# Fitting a helical minibinder to a surface of loops

A binding site built largely from loops poses an awkward chemical problem. Greasy side chains, charged groups and exposed backbone lie close together, and a binder has to suit them all while displacing the water around them. The target here, a bacterial Immunity MXAN-0049 protein domain-containing protein, presented such a site to a 68-residue minibinder.

All structures and binding outcomes described here were computed, with none measured experimentally. Each variant made one replacement in the current lead, which at first was the starting design.

Target sequence: MYWLRIACDYPNNYWFEYQHPDISGSAFSQCKSIETYEGHFFTLKSKVSENALLAYDFYYSDGPIFISPRLASLISCHDVFRTDVQLIDATVSVNEDKQQGYKIINLLREVSCIDMEASESQPILSYLPNGPRKFSKIVFKENVIENFSMARCSEYKACIIISNEFKELLSKNNMKGIEFVDPSLLI

Starting binder: GSMTIDELVKEFSPDLLISLQSPMDNRNIKGMRRVLYKFVKKKTDDSEEEIKEKADQLVDFIVDVLNN

In silico complex, binder last:
């Protein structure tokens, strides 16, 4: 498995604003399907080359991740991915120019993948001891069974892990906006 | 109603902190501000200017917590 991260060279001015009248962005971190399929808006108002921006395949926001039409099509053509993700229409606007075919990628799988005894972490806020944690050192478990294509770590929901098969698919197609970290190369 | 920064911090939830993790991990101050702006807007009936000022103060609070 691989740790899927935002690309280190992903421009800060490529971060979209997410808006929905009823749903907050945190709903997409719960590993649960979303029943509301409409009204998911992503806006960017920034001095950018539209051609350079639209060459990406993964896009980041103050809400969920959304993906290019070509990546959405690629995922839809492979049955192995259909149970792990939900693709939801994204209404995307770049400096008021509307873009078609983009999808939110909502992860449905949660897998325990971090060795908490070997890792170093503490709650982000001490008065929320059972809340989300900040990690100063992440050690992944050695024997995680890859019965998933794409999942969130149950110990650290911002951590997205992918199967070797999905990593090879993304690499083969030169998908832009991500990087892969091999957990065996971490200290 | 209106809320002080101390009152808003006490309203922080696990869901809010989850929403903050990605912009925090990537040093995206604008992303943090957008998340906290939405939080203040939902919790108060403040003006736009007051919401922005409080969101900025909450960004400073989170950054300070992360720096210990």
């Amino acid at each position: 498995m691989y740790w899927l991260r935002i690309a280190c060279d992903y421009p800060n001015n490529y971060w979209f604003e997410y808006q929905h009248p009823d749903i907050s962005g945190s709903a997409f971190s719960q590993c649960k399907s979303i029943e509301t399929y409409e009204g998911h808006f992503f806006t960017l108002k920034s001095k950018v080359s539209e051609n350079a921006l639209l060459a990406y395949d993964f896009y980041y926001s103050d809400g969920p991740i959304f993906i290019s039409p070509r990546l959405a099509s690629l995922i839809s053509c492979h049955d192995v991915f259909r149970t792990d993700v939900q693709l939801i229409d994204a209404t995307v606007s770049v400096n008021e120019d509307k873009q078609q075919g983009y999808k939110i990628i909502n992860l449905l799988r949660e897998v325990s993948c971090i060795d908490m005894e070997a890792s170093e972490s503490q709650p982000i806020l001490s008065y929320l001891p059972n809340g989300p944690r900040k990690f100063s050192k992440i050690v992944f478990k050695e024997n995680v069974i890859e019965n998933f294509s794409m999942a969130r770590c149950s110990e650290y929901k911002a951590c997205i892990i992918i199967s070797n098969e999905f990593k090879e698919l993304l690499s083969k197609n030169n998908m832009k906006g991500i990087e892969f970290v091999d957990p065996s190369l971490l200290i | 109603g209106s809320m002080t920064i101390d009152e808003l911090v006490k309203e922080f939830s696990p869901d809010l902190l989850i929403s903050l993790q990605s912009p925090m991990d990537n040093r995206n101050i604008k992303g943090m501000r957008r998340v906290l702006y939405k939080f203040v807007k939902k919790k108060t009936d403040d003006s736009e200017e007051e919401i922005k000022e409080k969101a900025d103060q909450l960004v400073d609070f989170i950054v300070d917590v992360l720096n210990n």

## 1. D25L

The binder's Asp25, in helix 2, formed a hydrogen bond with the target's Tyr156. Versus the starting design, the D25L variant was predicted to be much the stronger binder, and it became the current lead.

The binder shifted, setting Leu25 against the target's Asp62. Its Asp15, Ile18 and Ser19 also gained contacts with the target's Gln30, Lys157 and Ser26, respectively. Removing a negative charge near Asp62 may have let the whole helix settle more closely.

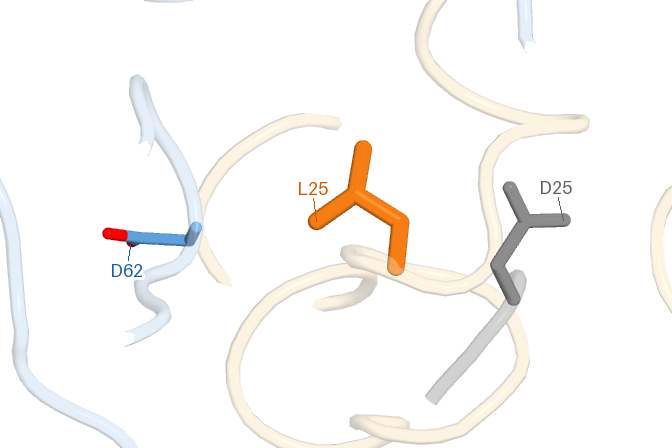
D25L beside target Asp62, with the old binder overlaid on the new pose, the old side chain gray, the new one orange and the target blue. In every panel, a dashed line is a polar contact in that particular model; a bond that most other predictions lack is treated as absent in the text.

## 2. M24F

Met24, in binder helix 2, nestled against the target's Tyr60, Ser61, Pro64 and Ile65. Following M24F, the binder was predicted to bind far more weakly.

It adopted a different pose, with Phe24 against the target's Asn12. A rigid ring probably could not fit where flexible methionine had, and Met24 stayed.

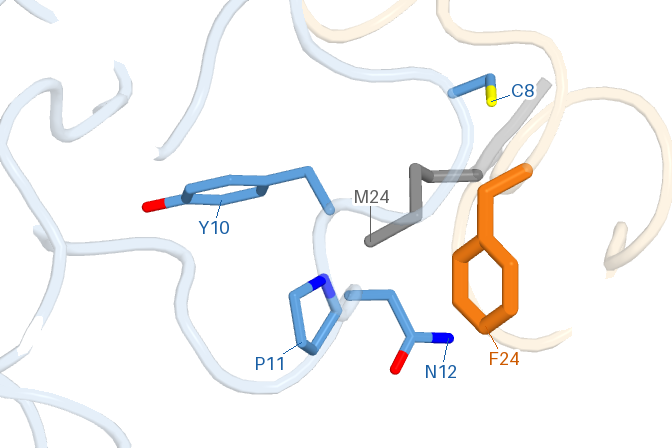
M24F with target Cys8, Tyr10, Pro11 and Asn12, the old binder overlaid on the new pose.

## 3. V35T

Val35, in binder helix 3, only grazed the target's Asp62. Given V35T, the binder was expected to bind much worse, so valine remained.

The binder docked differently, and Thr35 had no lasting target contact. So slight an original contact hardly explained the loss, though trading a methyl group for a hydroxyl may have disturbed the binder's own packing.

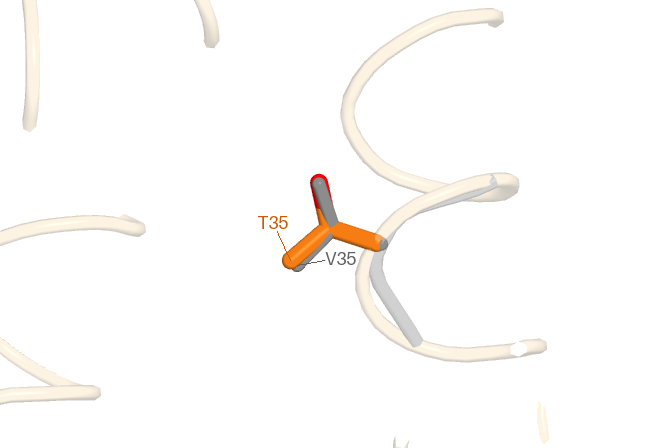
V35T, with the old binder overlaid on the new pose and no target residue near enough to draw.

## 4. M24T

This replacement put threonine at binder position 24, where methionine lay against the target's Tyr60, Ser61, Pro64 and Ile65. Versus the current lead, the M24T variant was modelled as the weaker binder and was dropped.

In a different pose, Thr24 touched the target's Asp9 and Tyr10 and hydrogen-bonded to the Tyr10 backbone. Neither a ring nor a short polar group had preserved the arrangement, suggesting that it relied on methionine's pliable, nonpolar chain.

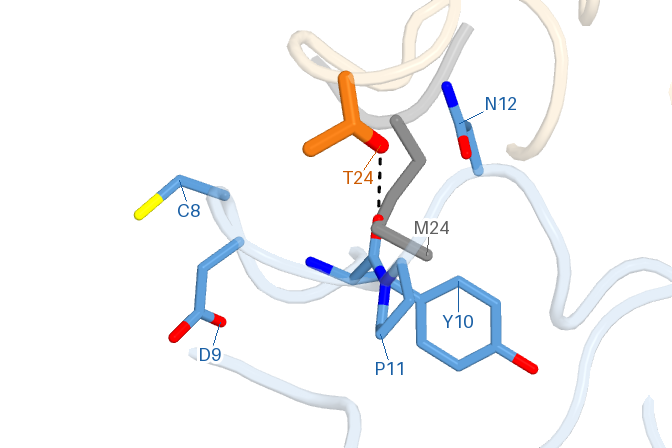
M24T with target residues Cys8 through Asn12, the old binder overlaid on the new pose.

## 5. G31N

Gly31, in binder helix 3, lay just within reach of the target's Asp62. Following G31N, computed binding was far weaker, and glycine was kept.

Asn31 pressed against Asp62. The added side chain may have crowded that carboxylate or screened it from water without supplying a hydrogen bond.

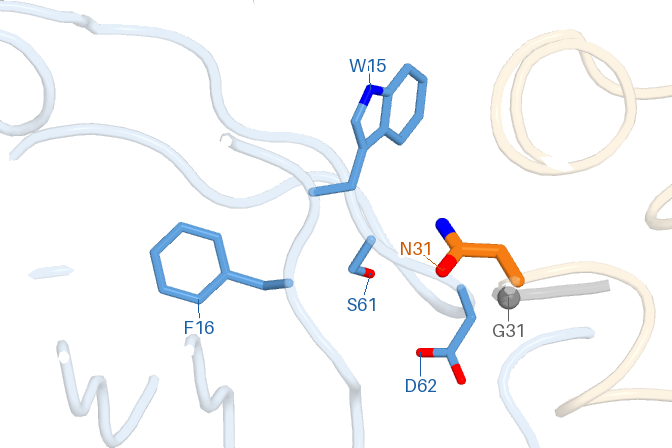
G31N with target Trp15, Phe16, Ser61 and Asp62.

## 6. R27W

The binder's loop residue Arg27 rested on the target's Ile6 and Trp15 and hydrogen-bonded to the backbone of Ala7. Given R27W, the binder was expected to bind worse, so arginine stayed.

Trp27 found no steady partner. Some contacts formed elsewhere, but binder Met24 lost the target's Ser61 and Pro64. Tryptophan apparently could not reproduce arginine's combination of slender reach and hydrogen bonding.

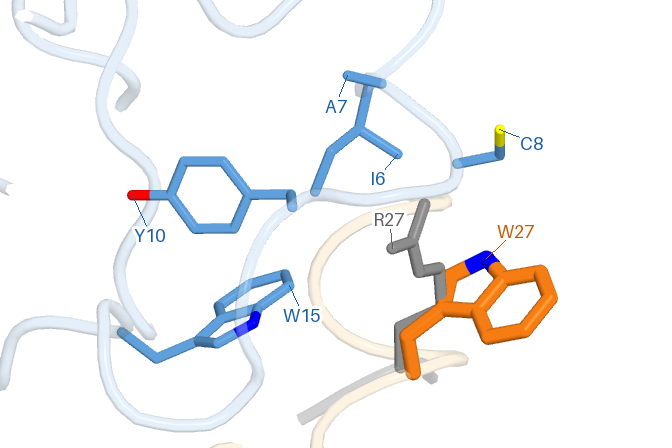
R27W with target Ile6, Ala7, Cys8, Tyr10 and Trp15.

## 7. L66F

Leu66, in binder helix 4, leaned on the target's Ile124. Against the current lead, the L66F variant was predicted to be a much weaker binder and was set aside.

Phe66 reached both Ile124 and Lys134, but the binder shifted, and its Val9, Asp15 and Ile18 lost contacts while others formed. The larger ring may have levered distant parts of the interface out of place.

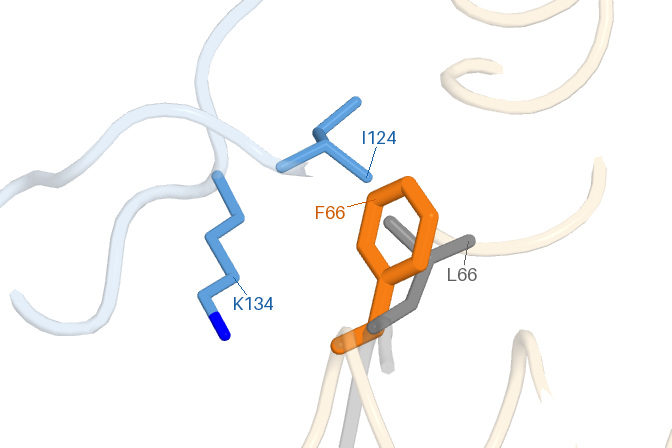
L66F with target Ile124 and Lys134.

## 8. S19D

Ser19, in binder helix 2, sat against the target's Ser26. Following S19D, the binder was predicted to hold the target far more weakly, and serine remained.

Asp19 kept that contact and added a hydrogen bond to the Ser26 backbone. However, the pose shifted, and binder Asp15 lost its hydrogen bond to the target's Gln30. Accommodating a larger, charged group probably cost more than the new bond returned.

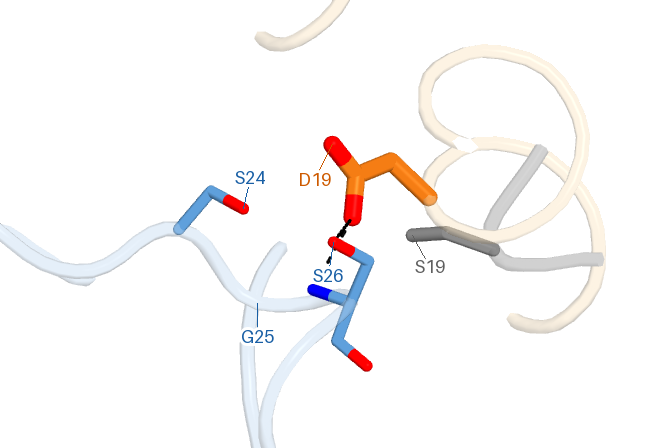
S19D with target Ser24, Gly25 and Ser26.

## 9. N28Y

Asn28, in a binder loop, lay against the target's Trp15. With N28Y, the binder was expected to bind much worse, leaving the current lead unchanged.

The binder took another pose, in which Tyr28 merely brushed the target's Asn12. Aromatic rings can stack well, but the space beside Trp15 may have been too tight for one.

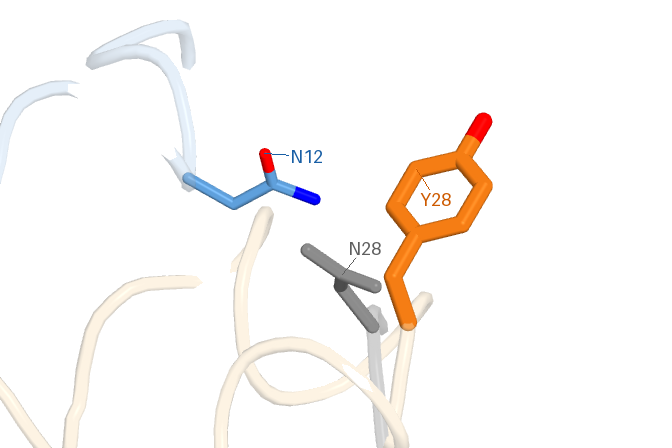
N28Y with target Asn12, the old binder overlaid on the new pose.

## 10. P23Q

Pro23, in binder helix 2, touched the target's Ile6. Versus the current lead, the P23Q variant was predicted to be the stronger binder, and the replacement was carried forward alongside D25L.

Gln23 hydrogen-bonded to the backbone of the target's Ser61 and contacted Asp62. Binder Gln21 and Leu25 gained contact with the target's Ala158, while Met24 let go of the target's Tyr60 and Ser61. Glutamine's amide, offering a bond that proline could not, plausibly gave the helix a new anchor on this loop.

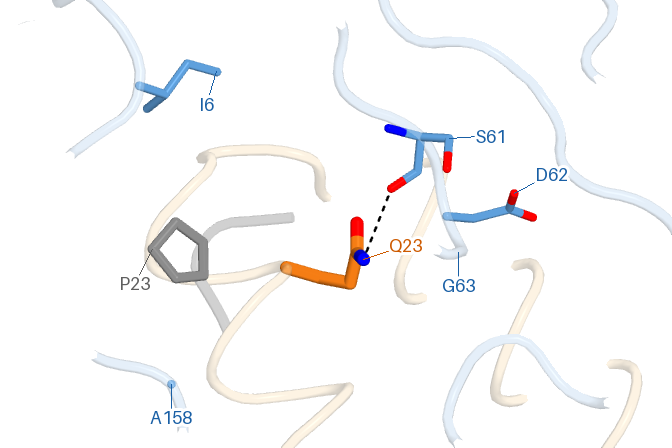
P23Q with target Ile6, Ser61, Asp62, Gly63 and Ala158.

## 11. K10M

Lys10, in binder helix 1, used its backbone to hydrogen-bond with the target's Tyr127. Following K10M, predicted binding was about as strong as before, and lysine was retained.

Met10 lay against Tyr127 without that bond. The new packing may have roughly offset the loss.

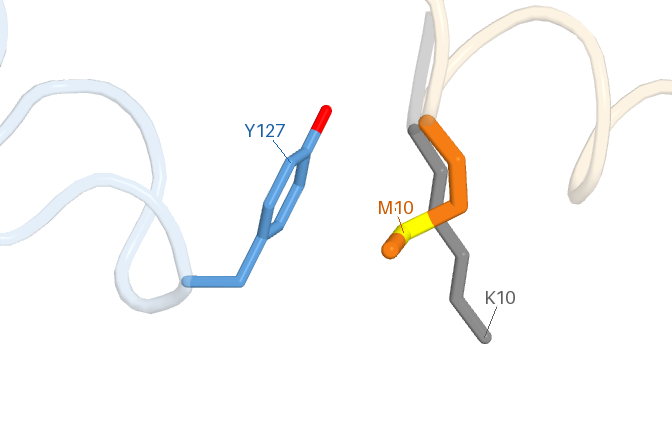
K10M with target Tyr127.

## 12. I18K

Ile18, in binder helix 2, contacted the target's Pro132 and Lys157. Given I18K, the binder was expected to bind far worse, so isoleucine stayed.

Lys18 still touched Pro132 but brought a positive charge close to Lys157. Repulsion was the likely problem, and it may explain why binder Asp15, Ser19 and Gln21 also lost contacts.

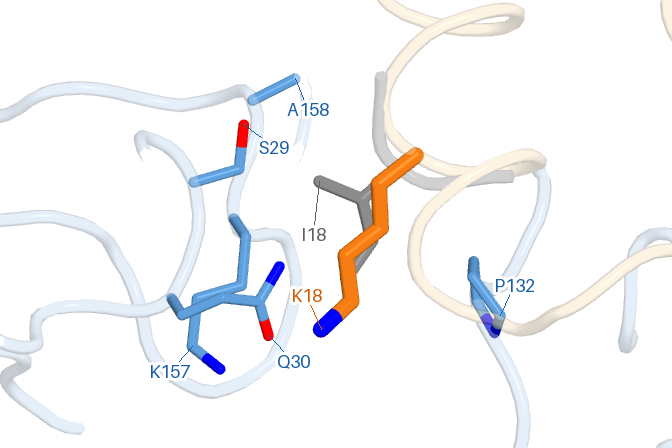
I18K with target Ser29, Gln30, Pro132, Lys157 and Ala158.

## 13. K10V

Here valine replaced binder Lys10, whose backbone bonded to the target's Tyr127. The K10V variant was modelled as about as good a binder as the current lead and was not adopted.

Val10 kept the hydrogen bond. With lysine, methionine and valine performing alike, this side chain seemed to matter little.

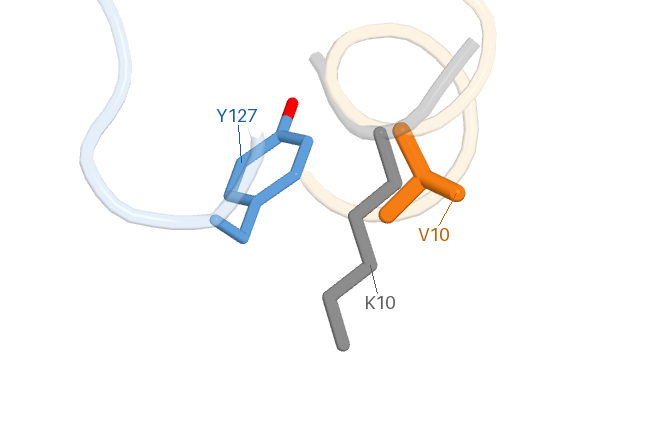
K10V with target Tyr127.

## 14. F12I

Phe12, in the loop after binder helix 1, rested on the target's Leu125. Following F12I, computed binding was essentially unchanged, and phenylalanine remained.

Ile12 only skimmed the target's Tyr127 and Leu128, while binder Val9 and Val65 lost their contacts with target Leu125 and Ile124, respectively. The contacts did not explain why these losses were tolerated.

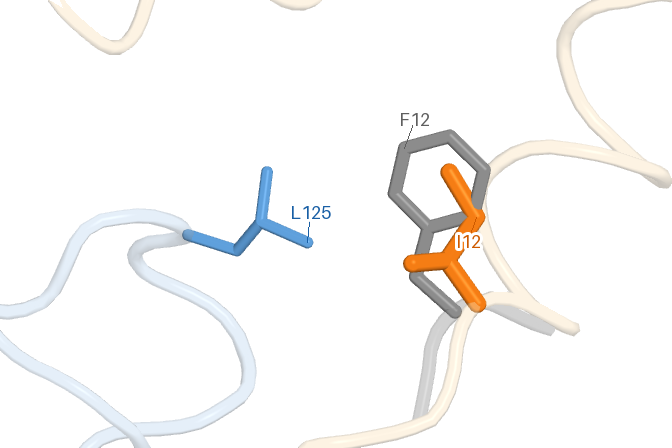
F12I with target Leu125.

## 15. K38Y

Lys38, in binder helix 3, hydrogen-bonded to the backbone of the target's Tyr18. Given K38Y, the binder was expected to bind much as before, so the current lead stood.

Tyr38 made only a glancing contact with the target's Gln19. Binder Arg34, however, gained hydrogen bonds to Gln19 and the Tyr18 backbone, which probably compensated.

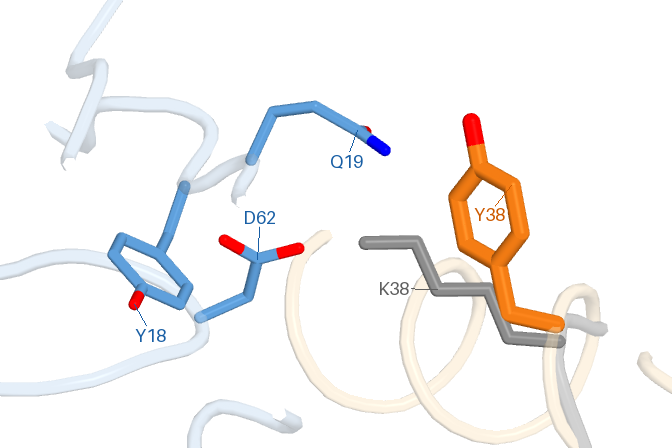
K38Y with target Tyr18, Gln19 and Asp62.

## What this target wants from a binder

The best design combined D25L and P23Q. It was predicted to bind far better than the start, through a confidently modelled interface.

Final binder: GSMTIDELVKEFSPDLLISLQSQMLNRNIKGMRRVLYKFVKKKTDDSEEEIKEKADQLVDFIVDVLNN

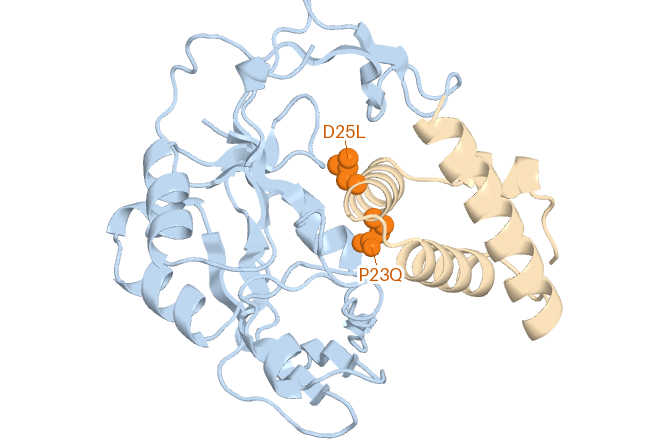
The final complex, with the target pale blue, the binder pale orange and the side chains from D25L and P23Q as orange spheres.

Binder helix 2 carried much of the interface. There the predictions favored leucine over aspartate at position 25, which ended up against the target's Tyr156 and Ala158, and glutamine at 23 to bond with the target's Ser61 backbone. They also preferred nonpolar Ile18 beside the target's Lys157 and small, neutral Ser19 against its Ser26. Flexible Met24 beat both alternatives, although those comparisons preceded P23Q, which loosened its contacts.

Elsewhere on the binder, the predictions favored long, hydrogen-bonding Arg27 and compact Asn28 beside the target's Trp15, with tiny Gly31 and nonpolar Val35 near its Asp62. Binder Val9, Leu17, Phe61, Val65 and Leu66 covered the target's hydrophobic Ile124 and Leu125, though of these only Leu66 was varied. Binder positions 10, 12 and 38 tolerated the replacements tried.

The predictions argued against positive charge at binder position 18, negative charge at 19 or 25, and bulky rings at 24, 27, 28 or 66. They favored side chains that suited the local space and charge, since an added contact was often outweighed by disruption elsewhere.